The target is a type III secretion system chaperone from Pseudomonadota, or possibly one domain of it. The site is a face of β-strands carrying aromatic and aliphatic side chains, bordered by acidic loops. The starting design is an 86-residue minibinder. All structures and binding effects here are computed, and none is measured.

Target sequence: MHTFRELVAQLGAGLAIPDMEADEDGYVALDMDGHIIHLQEDAGAGVIVLYAVLQEIEEARLLEVCARLLTANAFWHETGGATLALDEVTGHVLLCRAVALNGLDMAGLETALGDFADAAAHWAGWLASVNDGGALYDEDGGPAIRDFASIEAGLA

Starting binder: RLLRLEHNGVVFSPDDPENEEEIEAGFEEMVAAVEEVEEEAAEAAEEEDEAAVRREALRRRRAYLREFAEEYGLRAYPKYRKNRSQ

In silico complex, binder last:
């Protein structure tokens, strides 16, 4: 059984971050390839809460973007086990995940953190694109494929 | 030592402590503006469409938070929120 503080120290050593330590409130933040991942212990719930703060939603697209985020949450396949949410106070999209502390070791935390960071990077890029007018259901590398489908539909 | 400012569950954290006094003054101005929005909204909700008043108040508060963070190059993030004490 590892405590959150022990896991953070081990994670810091593995990331070559000297003296990485959670603060008095059981909180630490990491910069993973330019994306800030917040880690907060919630001892009462027995979890580590991972969260990332993404962009605000372009006001003109708020309804359709929120609807898409809800569909993306379904069964967590598109979010790597995390949940997309809207922070009411700041208006930022959040990515959130609770990771159980019971039975958690360094390998488990590294896996959860990696999956979470990947999801955060993906949805940050997606949100930046849709805020700039991009498609809601545009898959990575998918625009060319959708363009081909549009051309073929015209031929039929 | 990094300056950390907190209001209404949001933390503002500067990467560069150089202008700490100026940042703290700007923070005080931002908080005052947000509190005024909340007061105006509470009064308006008694006589107007409450949902519309709340939506507009949220938009104005968010703008003040964003403007403050952008003006001073601060990271702004919500603290993990609980309805119960830990």
């Amino acid at each position: 059984m590892h405590t959150f503080r022990e896991l953070v120290a081990q994670l810091g050593a593995g990331l070559a971050i000297p003296d990485m330590e959670a603060d008095e409130d059981g909180y630490v933040a990491l910069d993973m390839d330019g994306h800030i991942i917040h880690l907060q212990e919630d001892a009462g719930a027995g979890v580590i809460v991972l969260y990332a703060v993404l962009q605000e939603i372009e006001e003109a697209r708020l309804l359709e973007v929120c609807a898409r985020l809800l569909t993306a949450n379904a069964f967590w396949h598109e979010t790597g086990g995390a949940t997309l949410a809207l922070d009411e106070v700041t208006g930022h999209v959040l990515l959130c995940r609770a990771v159980a502390l019971n039975g958690l070791d360094m390998a488990g935390l590294e896996t959860a953190l990696g999956d979470f960071a990947d999801a955060a990077a993906h949805w940050a890029g997606w949100l930046a694109s849709v805020n700039d007018g991009g498609a809601l259901y545009d898959e990575d590398g998918g625009p060319a494929i959708r363009d081909f489908a549009s051309i073929e539909a015209g031929l039929a | 030592r990094l300056l950390r400012l907190e209001h209404n569950g949001v933390v503002f954290s500067p990467d560069d402590p150089e202008n700490e006094e100026e940042i703290e003054a700007g923070f005080e101005e931002m908080v005052a503006a947000v509190e005024e929005v909340e007061e105006e909204a509470a009064e308006a909700a008694e006589e107007e469409d409450e949902a519309a008043v709340r939506r507009e108040a949220l938009r104005r508060r968010r703008a003040y938070l964003r403007e403050f963070a952008e003006e001073y190059g601060l990271r702004a993030y919500p603290k993990y929120r609980k309805n119960r004490s830990q």

Every swap is made in the binder, on the best design so far.

## Trial 1: Position 65

The binder's L65, in its second helix, grazes the target's V89. Would binding suffer with L65→F?

Yes, predicted binding suffers badly, and no reliable bound arrangement emerges. The rigid ring may be too bulky here.

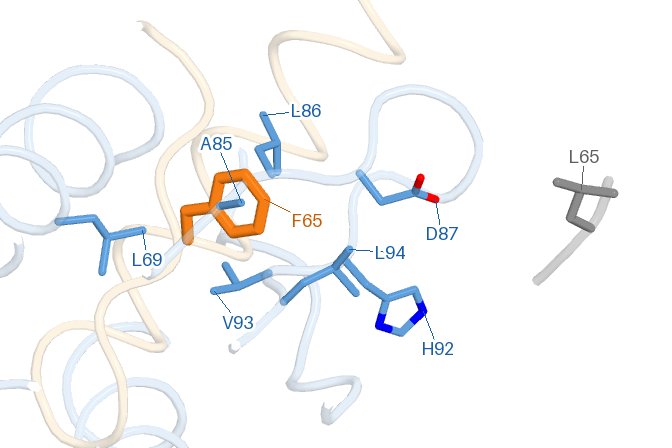
L65→F, overlaid on the earlier pose near target D87, H92 and L94, with the old side chain gray, the new one orange and target residues blue. Here and below, any dashes link polar atoms that lie close in one sampled model; the text counts only contacts that most of the models share.

## Trial 2: Positions 61 and 65

The binder's helix residues R61 and L65 both brush the target's V89. Are R61→L and L65→K likely to make it stickier?

No, predicted binding is about unchanged. L61 makes no lasting contact, K65 still brushes V89, and the binder's P78 gains contact with the target's V53. Position 65 seems to accept a flexible chain more readily than a ring.

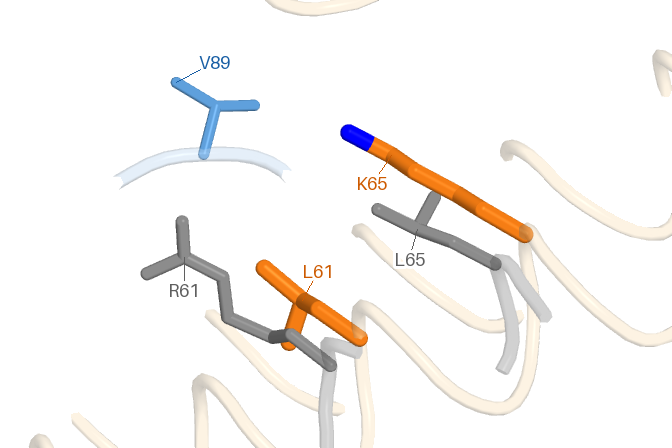
R61→L and L65→K beside target V89.

## Trial 3: Positions 14 and 80

In the binder's loops, P14 makes no lasting target contact, while Y80 lies against the target's Q40, D42 and V49 and hydrogen-bonds to D42. Does a variant with P14→V and Y80→M outperform the best design so far?

No, it is predicted to underperform. V14 stays out of the interface, and M80 keeps the packing without the hydrogen bond. The binder's K82 leaves D42, while its R81 gains the target's V89. Either swap could be responsible.

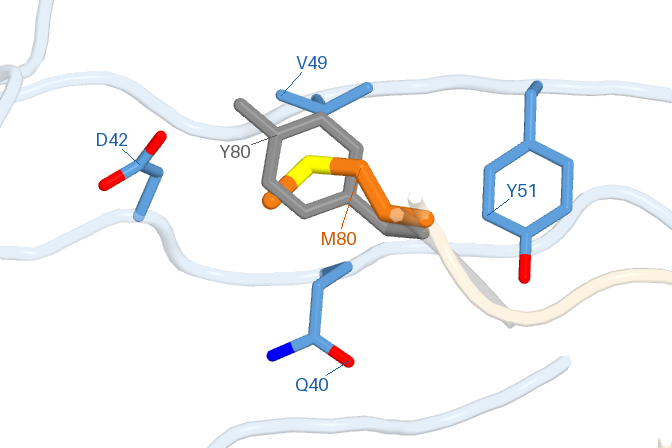
Y80→M among target Q40, D42, V49 and Y51.

## Trial 4: Positions 54 and 77

The binder's helix residue R54 forms a salt bridge with the target's E88, and Y77, in its third strand, rests on the target's Y27 and H38. Is it true that R54→H with Y77→V would boost affinity?

No, predicted affinity falls sharply, leaving no dependable pose. Histidine is short and mostly neutral, and valine lacks a broad ring, so either could cost a contact.

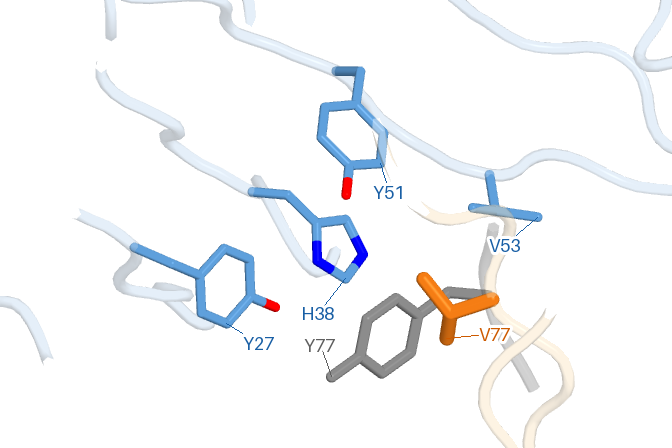
Y77→V near target Y27, H38, Y51 and V53.

## Trial 5: Position 79

The binder's loop residue K79 lightly touches the target's Y51. Gain, loss or no change from K79→R?

Essentially no change is predicted. R79 skims the target's D25 and Y51, so it probably just replaces one peripheral positive charge with another.

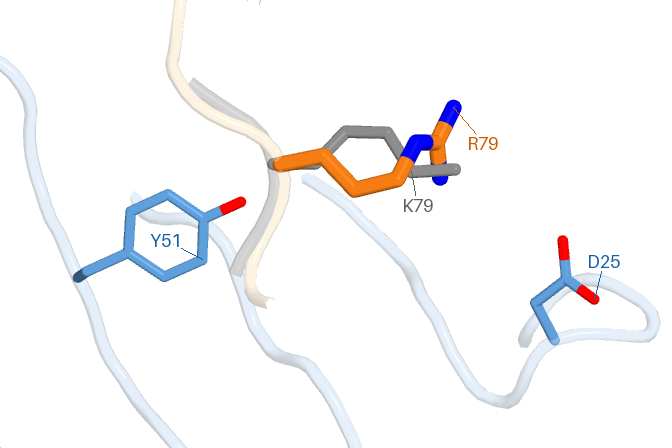
K79→R beside target D25 and Y51.

## Trial 6: Positions 8 and 62

The binder's loop residue N8 grazes the target's V89. Its helix residue R62 hydrogen-bonds to the backbone of the target's E88 and lies against T90 and G91. Would binding suffer with N8→R and R62→K?

Yes, predicted binding suffers severely, and the model finds no convincing placement. This pair alone cannot show which swap is responsible.

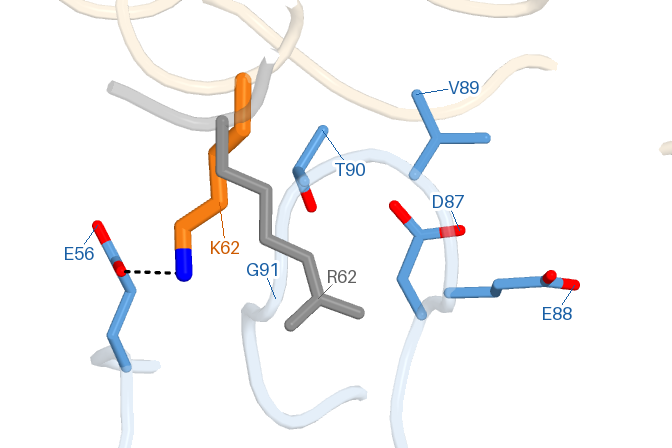
R62→K beside target E56 and the D87–G91 stretch.

## Trial 7: Position 62

The binder's R62 holds the target's loop at E88, T90 and G91. Is R62→K alone likely to make the binder stickier?

No, it is predicted to be far less sticky, with no trustworthy pose. Lysine keeps the charge, so the loop probably needs arginine's flat guanidinium group, which can both donate hydrogen bonds and lie against backbone.

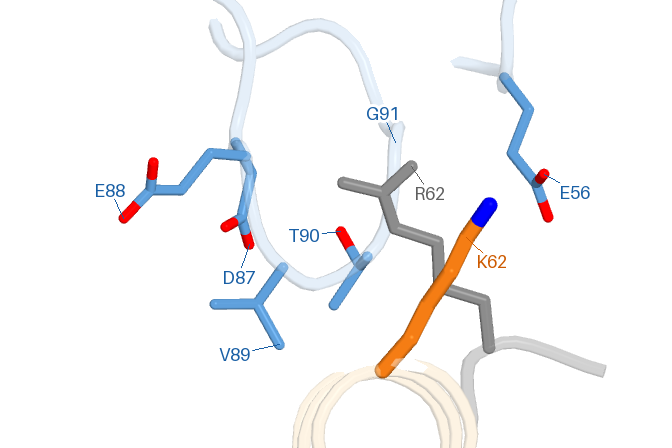
R62→K with target E88, T90 and G91.

## Trial 8: Positions 61 and 80

The binder's R61 brushes the target's V89, and its Y80 contacts the target's Q40, D42 and V49, with a hydrogen bond to D42. Do R61→M and Y80→M together outperform the best design so far?

Yes, the pair is predicted to bind better, and both swaps carry forward. M61 has no lasting target contact, and M80 keeps the packing without the hydrogen bond. The binder's R62 and R75 gain hydrogen bonds to the target backbone at V89 and A156, respectively, and its P78 reaches V53. Meanwhile, the binder's V10, P78 and K82 lose the target's V89, L94 and D42, respectively.

A subtle repositioning may explain the gain. Y80→M also appeared in a losing pair, so the accompanying swap matters, but neither methionine can take sole credit.

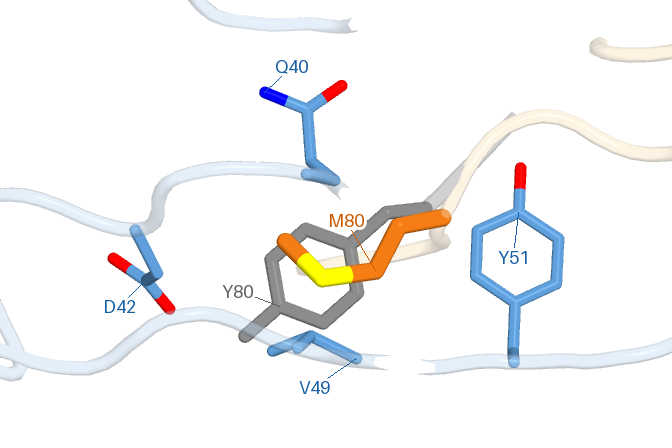
Y80→M with target Q40, D42, V49 and Y51.

## Trial 9: Positions 4 and 62

The binder's loop residue R4 now forms a salt bridge with the target's D23, and its R62 bonds to the target backbone at E88 and V89. Is it true that R4→L with R62→N would boost affinity?

No, predicted affinity drops steeply, and no credible complex forms. Both positive charges disappear, and asparagine is probably too short to reach the loop, though the effects cannot be separated.

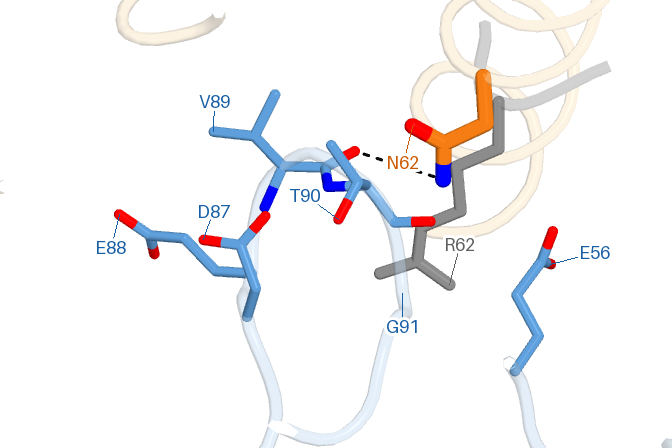
R62→N near target E88, V89, T90 and G91.

## Trial 10: Position 77

The binder's Y77 sits against the target's Y27 and H38. Gain, loss or no change from Y77→H?

A large loss is predicted. H77 keeps H38 but loses Y27, and the binder's R75 lets go of the target's A156. The smaller, more polar ring apparently cannot span the patch.

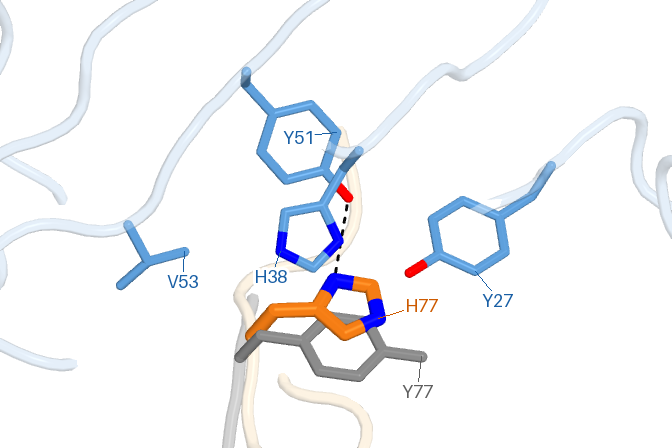
Y77→H near target Y27, H38, Y51 and V53.

## Trial 11: Position 4

The binder's R4 pairs with the target's D23. Would binding suffer with R4→E?

Yes, predicted binding is far weaker, with no reliable pose. Glutamate likely repels D23 and its acidic neighbours.

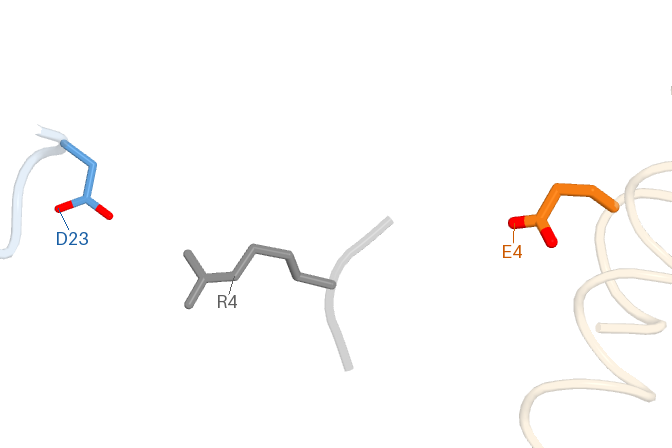
R4→E, overlaid on the earlier pose beside target D23.

## Trial 12: Position 76

The binder's A76, in its third strand, has no lasting target contact. Is A76→L likely to make the binder stickier?

Yes, it is predicted to be stickier, and the swap carries forward. L76 reaches the target's T90, as does the binder's L65. The binder's V10 and P78 regain the target's V89 and L94, respectively, although its R62 loses the bond to V89. Leucine probably fills a gap, completing a nonpolar cluster around T90.

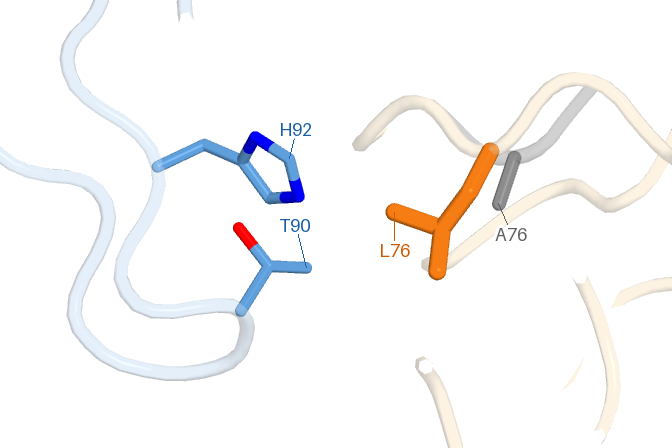
A76→L beside target T90 and H92.

## Trial 13: Positions 8 and 81

The binder's N8 grazes the target's V89, while its loop residue R81 rests on V89 and forms a salt bridge with the target's D87. Do N8→I and R81→H outperform the best design so far?

No, they are predicted to underperform by a wide margin. I8 settles against V89 and the binder's R62 regains its bond there, but H81 makes no lasting contact. The binder's R4 loses the target's D23, and its V10 loses V89 and T90. The missing salt bridges may contribute, as may I8 crowding V10.

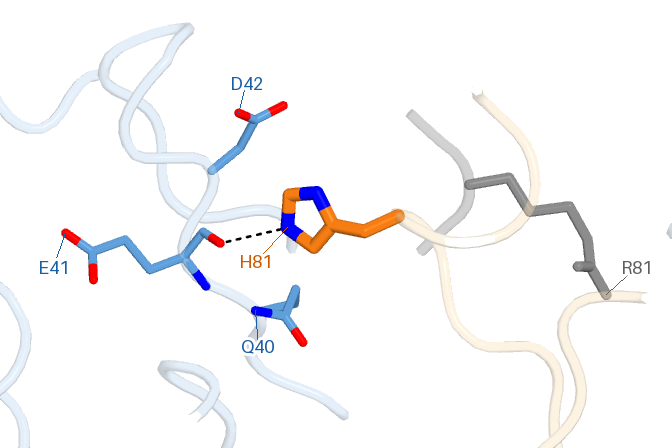
R81→H near target Q40, E41 and D42, with the old binder overlaid on the new pose.

## Trial 14: Positions 62 and 80

The binder's R62 holds the target's E88, T90 and G91, and its M80 lies on the target's Q40, D42 and V49. Is it true that R62→E with M80→L would boost affinity?

No, predicted affinity plunges, leaving no dependable placement. A negative charge facing an acidic loop is the likelier cause, but leucine's effect is not isolated.

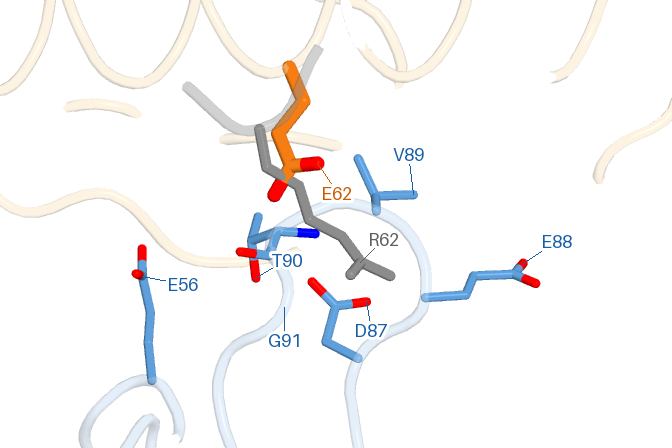
R62→E near target E56, D87 and E88.

## Trial 15: Position 4

The binder's R4 forms its salt bridge with the target's D23. Gain, loss or no change from R4→K?

Predicted binding holds about steady. K4 gives up the bridge and only skims the target's Y27. Given the result with glutamate, positive charge may matter more here than that particular pairing.

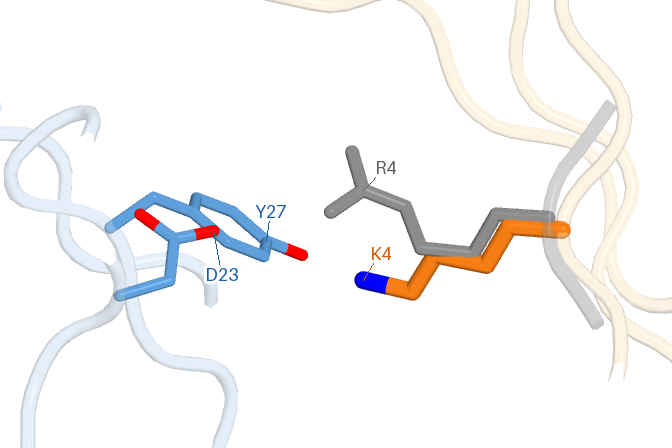
R4→K near target D23 and Y27.

## Trial 16: Positions 62 and 79

The binder's R62 bonds to the backbone of the target's E88, and its K79 brushes the target's D25 and Y51. Would binding suffer with R62→K and K79→Y?

Yes, predicted binding suffers heavily, with no convincing pose. R62→K did as much alone, so this reveals little about tyrosine at 79.

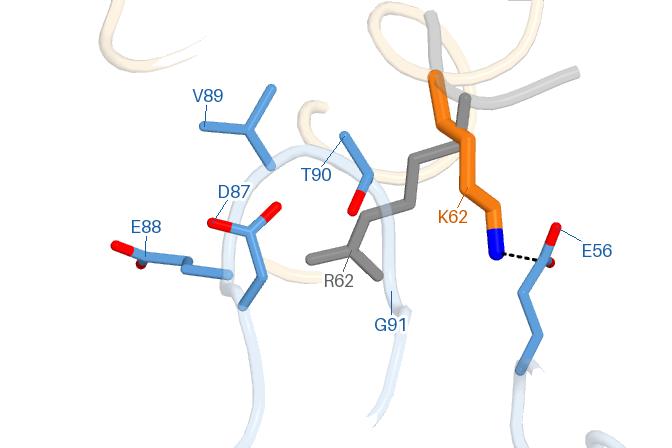
R62→K beside target E88, T90 and G91.

## Trial 17: Position 81

The binder's R81 pairs with the target's D87 and rests on V89. Is R81→V likely to make the binder stickier?

No, it is predicted to be less sticky. V81 makes no lasting contact, and the binder's P78 loses the target's V53. Valine presumably lacks both the reach and the charge.

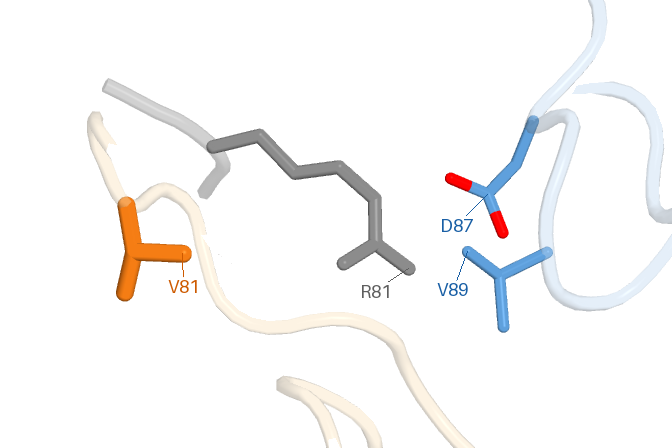
R81→V near target D87 and V89.

## What this target wants

The overall best design comes from trial 12 and carries R61→M, A76→L and Y80→M. It is predicted to bind far better than the start, with a confidently modelled interface.

Final binder: RLLRLEHNGVVFSPDDPENEEEIEAGFEEMVAAVEEVEEEAAEAAEEEDEAAVRREALRRMRAYLREFAEEYGLRLYPKMRKNRSQ

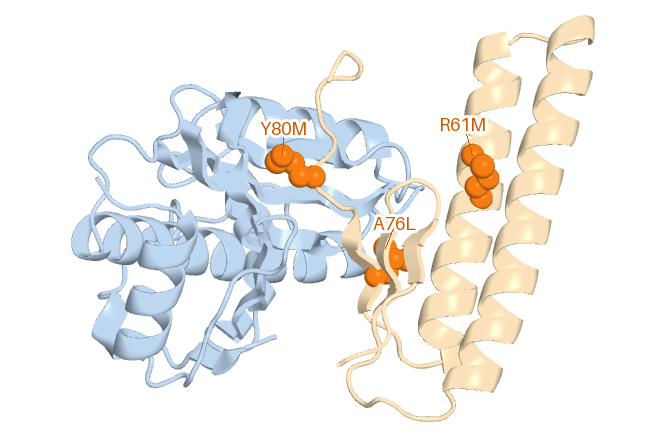
The final complex, with the target pale blue, the binder pale orange and side chains that differ from the start as orange spheres.

The predictions favor a binder that clasps the target's D87–G91 stretch. They call for arginine at binder position 62 to hold the backbone, and at 81 to pair with D87. Leucine at 76 covers the target's T90, alongside the binder's V10 and L65. On the target's strands, they favor tyrosine at 77 across Y27 and H38, and the methionines at 80 and 61 are supported only as a pair.

The binder's P78 bonds to the backbone of the target's Y51, and its R54 and R66 pair with the target's E88 and E56, though none was changed alone. Binder positions 4 and 79 accept either lysine or arginine.

The predictions argue against replacing R62 even with lysine, shrinking Y77 or R81, putting phenylalanine at 65, or turning a negative charge toward the target's acidic rim.